Student: How does a binder cover exposed leucines flanked by both acidic and basic side chains, while also meeting the polar backbone of a nearby loop? That is the problem posed by this DUF2267 domain-containing protein from Alphaproteobacteria.

Target: MSDDQDTPILPEDEQKRIALKEILEAWDSAVDQGVSPEIVASSAIFSALTDMIDLYGEETVAEMVAEWPDRIRDGEFTLKNPS

Starting minibinder: SPEERRNRRRFPQDLRLLHALVVTAEREGLMTPRVIRRIAEAREAAATGDASRLEEAVLDLYAAM

The two are predicted to dock like this:
């Protein structure tokens, strides 16, 4: 806390908030400039994968994403009843 | 207006994100009192229809997880 003056990284919750806010703002900016949401989404995925692979390596990233098909089919990212 | 168009786009996106965050929190066992409070705040913001308030609440929920 007060003795973190040599720490180069913000508290984790601040990092998470800033990261999501900046990604959402970049999305809005691209759409405002005429980019379709499909292209924004595919570009974000492509970009994220290159950074994850640089950080963790191909095998680790492949294992991380291996659960995504089941989570998608289970509706984790699907809003069913918006009202 | 440009602001109205952004809000019409942003609000549904944030509702979808709120849903995903809630499901993720449940799946990963992150339903702490703080996360539960943030979920309630985000649902209240969604009920108002205020896009800016919902966006802030979604960011706060994500940060707490």
């Amino acid at each position: 806390m007060s003795d973190d003056q040599d720490t180069p990284i913000l508290p984790e919750d601040e990092q998470k908030r800033i990261a999501l806010k900046e990604i959402l703002e970049a999305w809005d900016s691209a759409v405002d400039q005429g980019v379709s949401p499909e292209i924004v989404a595919s570009s974000a995925i492509f970009s994220a994968l290159t950074d994850m692979i640089d950080l963790y390596g191909e095998e680790t990233v492949a294992e991380m994403v291996a659960e995504w098909p089941d989570r998608i089919r289970d509706g984790e990212f699907t809003l069913k009843n918006p009202s | 207006s440009p602001e109205e168009r952004r809000n019409r786009r942003r609000f549904p996106q944030d509702l979808r994100l709120l849903h995903a965050l809630v499901v993720t929190a449940e799946r990963e066992g992150l339903m702490t009192p703080r996360v539960i409070r943030r979920i309630a705040e985000a649902r209240e913001a969604a009920a108002t229809g205020d896009a800016s308030r919902l966006e802030e609440a979604v960011l706060d929920l994500y940060a707490a997880m």

Tutor: The binder's first helix faces the target's Asp28, Leu24 and the loop around Glu76, while its third faces Lys16, Arg17 and Leu20. All structures and outcomes here come from computed predictions of the interface, not measurements. Each mutant is compared with the template, the best design so far, and replaces it only by ranking higher.

Student: What comes of changing the binder's arginine 6 to glutamate and alanine 20 to asparagine?

Tutor: A large predicted loss. Arg6 pairs with target Asp28 and Ala20 rests against target Phe77, but the mutant cannot be placed reliably. Charge repulsion may contribute.

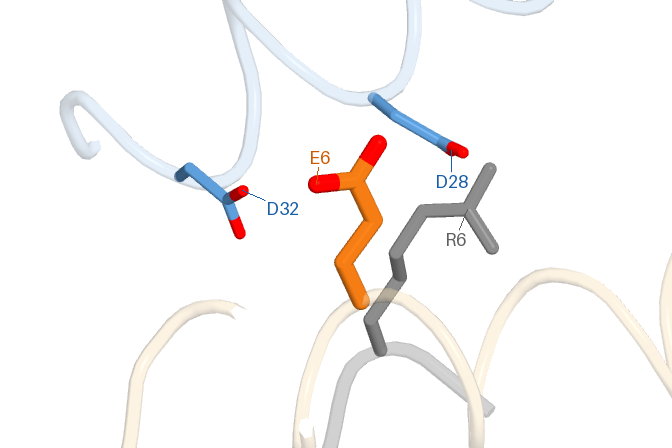
Arginine 6 to glutamate, with the old side chain gray, the new one orange, and target Asp28 and Asp32 blue. The close-ups each come from a single predicted structure, whose polar contacts are dashed; the text goes by what most predictions agree on, which may be fewer bonds.

Student: And arginine 10 to tryptophan with arginine 27 to glutamate?

Tutor: That ranks lower. Trp10 gives up target Leu24 and Asp28. Glu27 replaces salt bridges to target Asp74 and Glu76 with a negative charge beside Glu76, probably a mismatch.

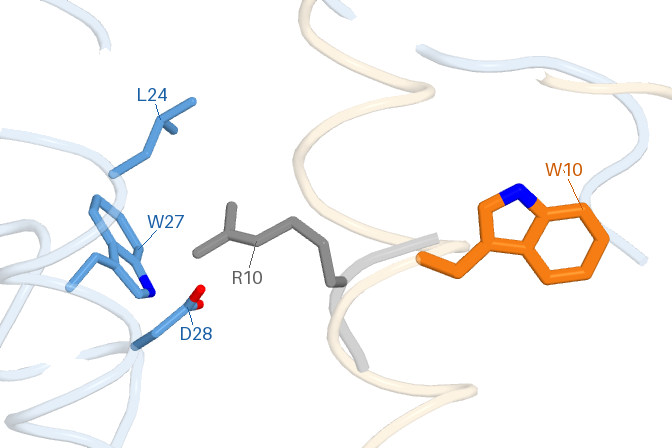
Arginine 10 to tryptophan, near target Leu24, Trp27 and Asp28.

Student: Proline 12 to glutamate and serine 52 to aspartate?

Tutor: This mutant ranks higher and becomes the template. Neither position holds a target contact, though binder Glu55 now meets target Leu24. Removing proline may steady the first helix, but the contacts leave the cause open.

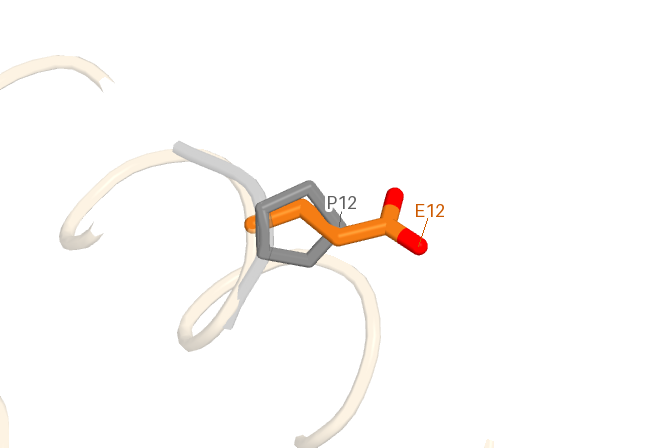
Proline 12 to glutamate, with no target residue close enough to draw.

Student: What about arginine 27 to histidine and glutamate 56 to methionine?

Tutor: It ranks far lower. Their respective salt bridges to target Glu76 and Arg17 vanish with nothing in their place, suggesting that charge pairing matters on both helices.

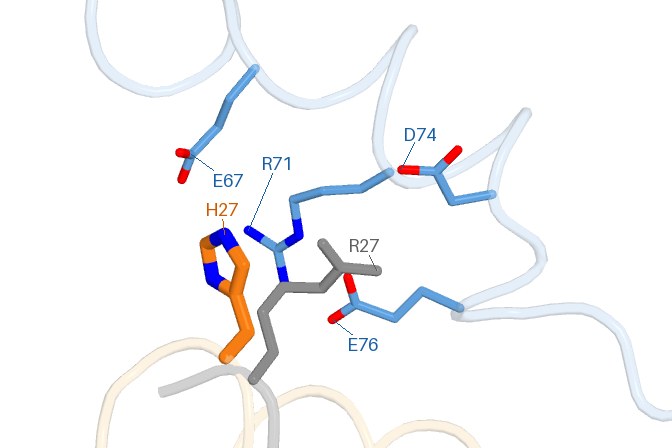
Arginine 27 to histidine, near target Arg71, Asp74 and Glu76.

Student: Histidine 19 to aspartate, with valine 23 to histidine?

Tutor: The pair is computed to be strongly unfavorable. His19 hydrogen-bonds to the target backbone at Gly75, Glu76 and Thr78, whereas Asp19 only touches target Leu79. His23 picks up some of those bonds, apparently without compensating.

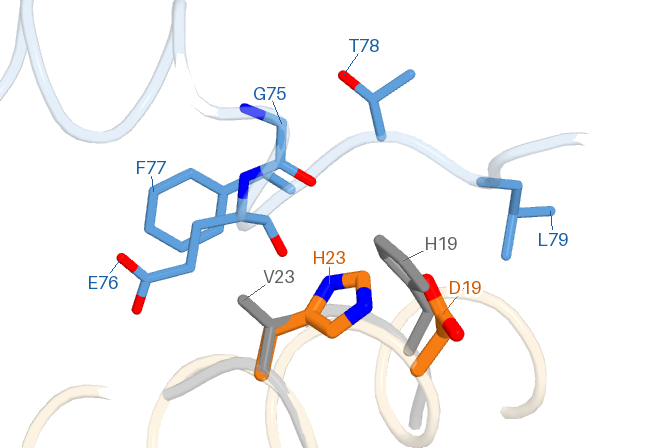
Histidine 19 to aspartate and valine 23 to histidine, along target Gly75 to Leu79.

Student: Suppose we change histidine 19 to arginine and methionine 65 to isoleucine.

Tutor: That is expected to be a much weaker binder, and its placement is uncertain. Met65 only grazes target Lys16, so a poor fit of the long arginine against the loop seems the likelier cause.

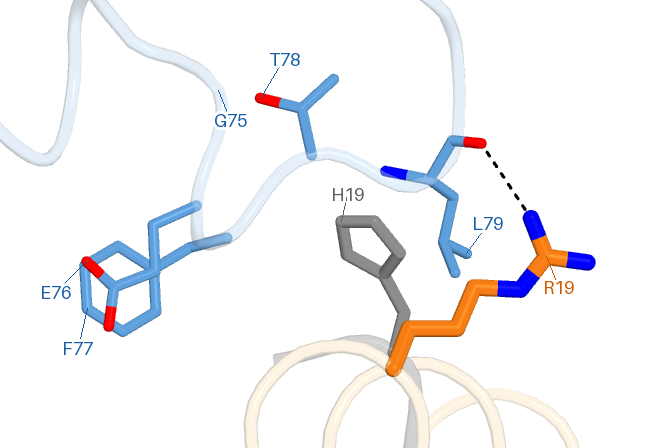
Histidine 19 to arginine, beside target Gly75 to Leu79.

Student: Arginine 10 to histidine and alanine 20 to tyrosine?

Tutor: The predicted loss is large. His10 still reaches target Asp28, and Tyr20 target Phe77, but binder His19 and Thr24 lose their hydrogen bonds to target Glu76. The bulky ring may displace the loop.

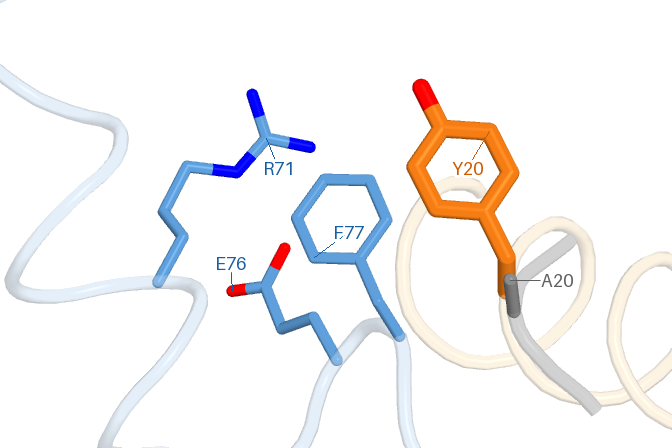
Alanine 20 to tyrosine, near target Arg71, Glu76 and Phe77.

Student: How do arginine 9 to glutamine and histidine 19 to phenylalanine fare?

Tutor: They underperform badly in silico. Gln9 forfeits a salt bridge to target Asp28. Phe19 lies against target Thr78 and Leu79, but its ring has no nitrogens to bond with their loop's backbone.

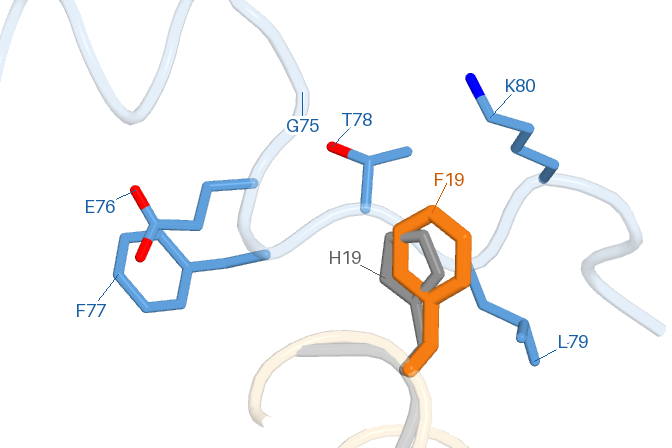
Histidine 19 to phenylalanine, beside target Gly75 to Lys80.

Student: Histidine 19 to glutamine and threonine 24 to serine?

Tutor: This ranks lower. Gln19 keeps a backbone bond only to target Glu76, and Ser24 loses threonine's hydrogen bond to that residue. Polarity alone seems insufficient here.

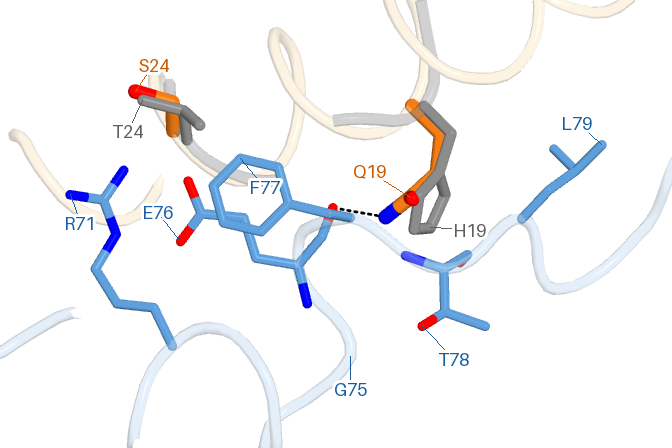
Histidine 19 to glutamine and threonine 24 to serine, near target Arg71 and Gly75 to Leu79.

Student: And histidine 19 to glutamine with alanine 40 to glutamate?

Tutor: It ranks far lower. Gln19 again bonds only to target Glu76. Position 40 has no lasting target contact either way, so the contacts don't explain the steeper drop.

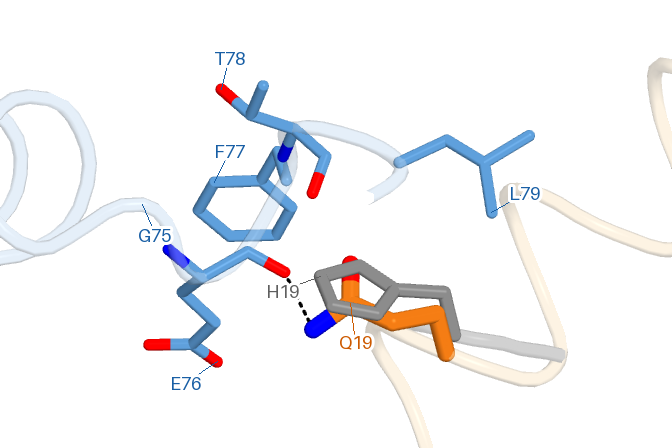
Histidine 19 to glutamine, beside target Gly75 to Leu79.

Student: Arginine 6 to tyrosine and arginine 34 to lysine?

Tutor: They are computed to be unfavorable. Tyr6 touches target Asp28 but cannot pair with its charge, and binder Arg9 loses its bridge there too. Lys34, though positive, drops the bridge to target Asp13.

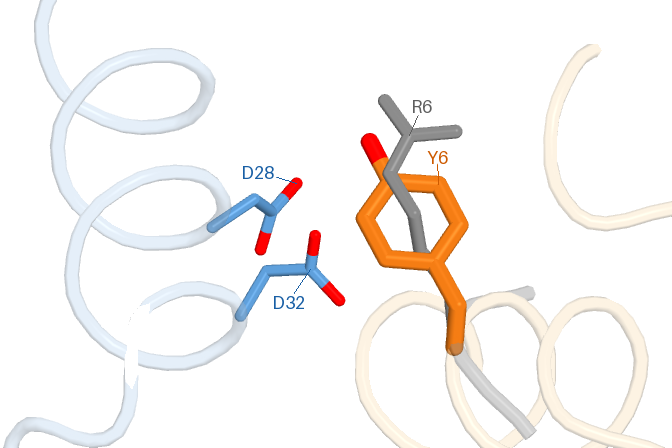
Arginine 6 to tyrosine, near target Asp28 and Asp32.

Student: What follows from glutamine 13 to tyrosine and glutamate 55 to phenylalanine?

Tutor: A predicted loss. Both rings settle on target Leu24, and Phe55 adds target Lys21, but binder Arg6 and Arg10 leave target Asp28. The extra packing may come at the expense of charge pairing.

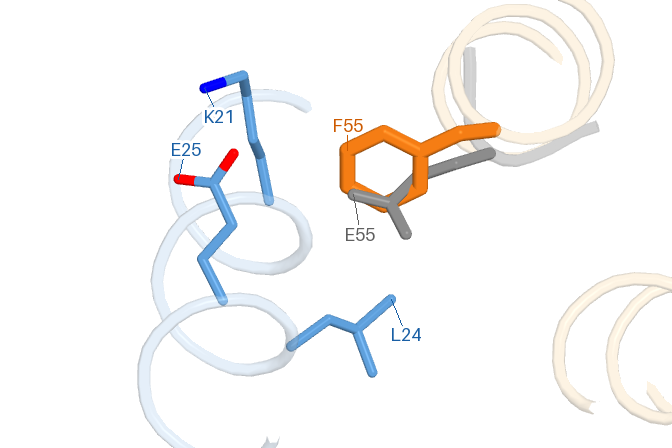
Glutamate 55 to phenylalanine, near target Lys21, Leu24 and Glu25.

Student: Arginine 6 to tyrosine, now with alanine 20 to methionine?

Tutor: That underperforms greatly in silico. The salt bridge to target Asp28 goes again. Met20 stays against target Phe77, but binder His19 loses its bond to target Glu76, which suggests crowding.

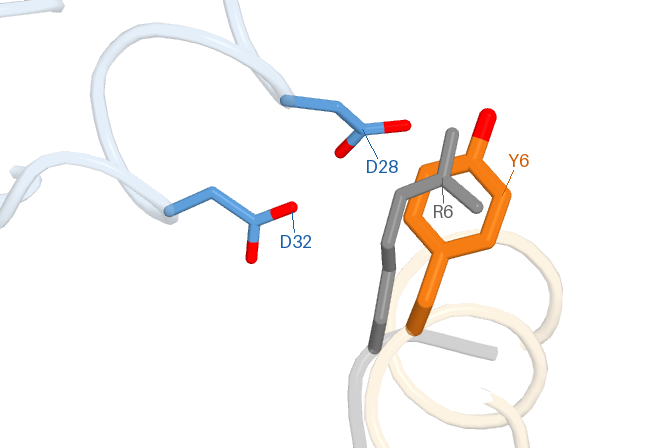
Arginine 6 to tyrosine, beside target Asp28 and Asp32.

Student: Glutamine 13 to glutamate and alanine 20 to valine?

Tutor: The mutant is expected to be a weaker binder. Val20 keeps target Phe77, while Glu13 no longer brushes target Leu24. Either valine's branching or an added acid near an acidic patch could be responsible.

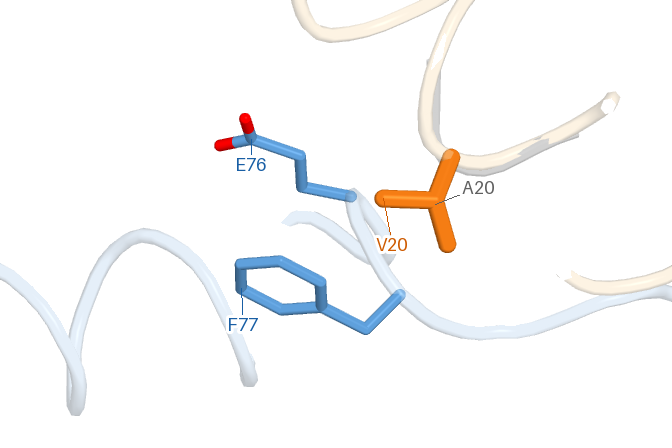
Alanine 20 to valine, near target Glu76 and Phe77.

Student: How about leucine 59 to valine and methionine 65 to glutamate?

Tutor: It ranks about level, so the template stays. Val59 covers target Arg17, Leu20 and Lys21 as leucine does, and position 65 still only grazes target Lys16. Binder Arg34 and Glu56 lose salt bridges without evident cost.

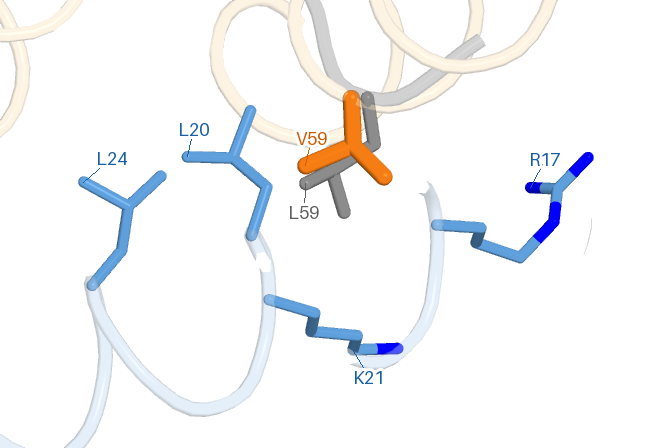
Leucine 59 to valine, near target Arg17, Leu20, Lys21 and Leu24.

Student: Aspartate 14 to glycine and glutamate 44 to alanine?

Tutor: A predicted gain, and both substitutions enter the template. Asp14 skims target Leu24, while neither new residue holds a contact. Binder Glu56 gains a bridge to target Lys21. Shedding negative charge may suit this acidic target, though the contacts don't settle it.

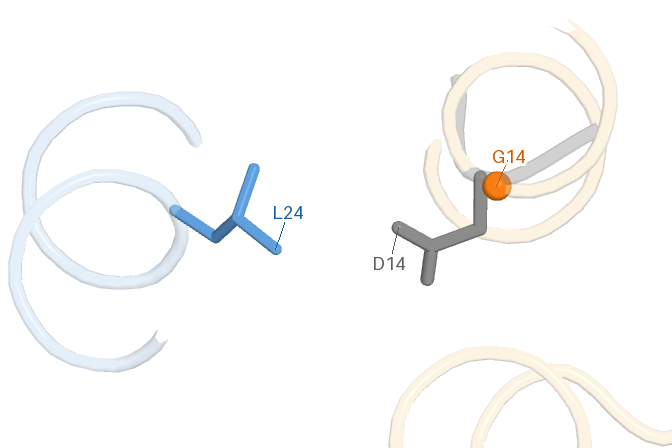
Aspartate 14 to glycine, near target Leu24.

Student: Leucine 17 to tyrosine and aspartate 60 to asparagine?

Tutor: They are computed to be highly unfavorable. Tyr17 reaches target Leu20 as well as Leu24, but Asn60 reduces a salt bridge with target Arg17 to a hydrogen bond. Binder Glu56 and Tyr62 also lose polar contacts, perhaps because the larger ring shifts the third helix.

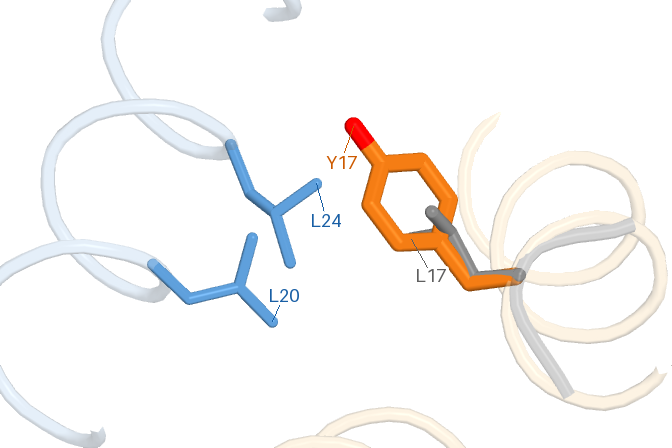
Leucine 17 to tyrosine, near target Leu20 and Leu24.

Student: What of glutamate 12 to arginine and glutamine 13 to arginine?

Tutor: This outperforms the template in silico and replaces it. Arg12 has no stable partner, but Arg13 lies across target Leu24, which glutamine only brushes, and pairs with target Asp28. Its long stem and charged tip plausibly suit a leucine beside an acid. Binder Arg6 and Arg10 also gain salt bridges.

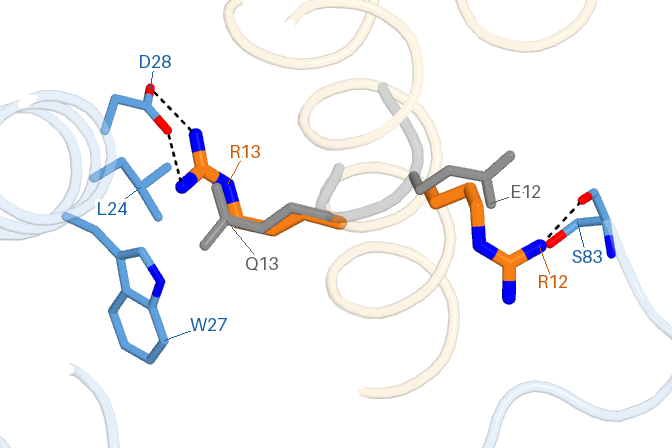
Glutamine 13 to arginine and glutamate 12 to arginine, with target Leu24, Trp27, Asp28 and Ser83.

Student: Histidine 19 to glutamine and tyrosine 62 to leucine?

Tutor: That ranks far lower. Gln19 keeps the loop's backbone bonds this time but loses target Leu79. Leu62 still touches target Lys16 and Leu20, without the backbone hydrogen bond to Lys16. These modest changes only partly explain the drop.

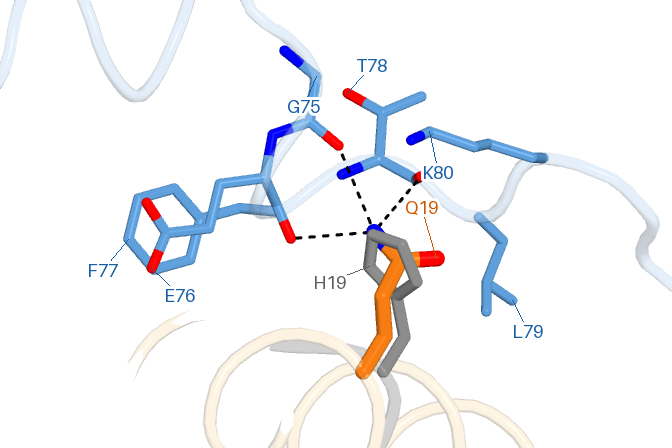
Histidine 19 to glutamine, beside target Gly75 to Lys80.

Student: Which design is best overall?

Tutor: The template carrying Arg12, Arg13, Gly14, Ala44 and Asp52. It ranks far higher than the start, and its interface is predicted with confidence.

Final design: SPEERRNRRRFRRGLRLLHALVVTAEREGLMTPRVIRRIAEARAAAATGDADRLEEAVLDLYAAM

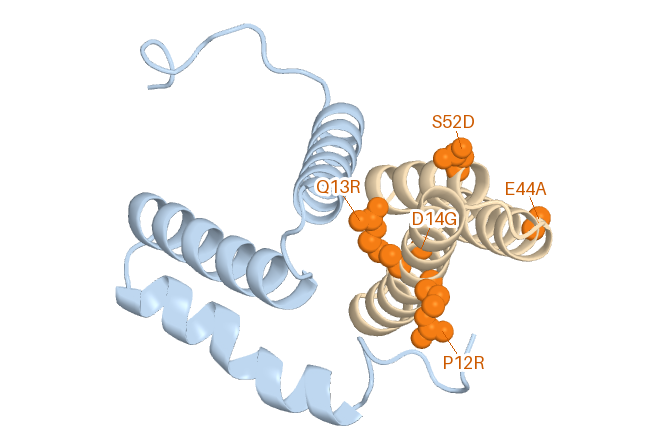
The final complex, with the target pale blue, the binder pale orange, and side chains that differ from the start as orange spheres.

Student: So what does this target want from a binder?

Tutor: The substitutions come in pairs, so individual roles are inferred. The predictions favor arginines at binder positions 6, 9, 10 and 13 facing target Asp28 and Asp32, with binder Leu17 on target Leu24. At the target's loop, they favor binder His19 for backbone hydrogen bonds, a small Ala20 against target Phe77, and binder Thr24 and Arg27 engaging target Glu76. On the third helix, they favor the acids Glu56 and Asp60 opposite target Arg17, leucine or valine at 59, and Tyr62 against target Lys16 and Leu20. They argue against replacing the binder's His19, enlarging its Ala20, pointing acids at the target's acids, or trading salt bridges for aromatic bulk.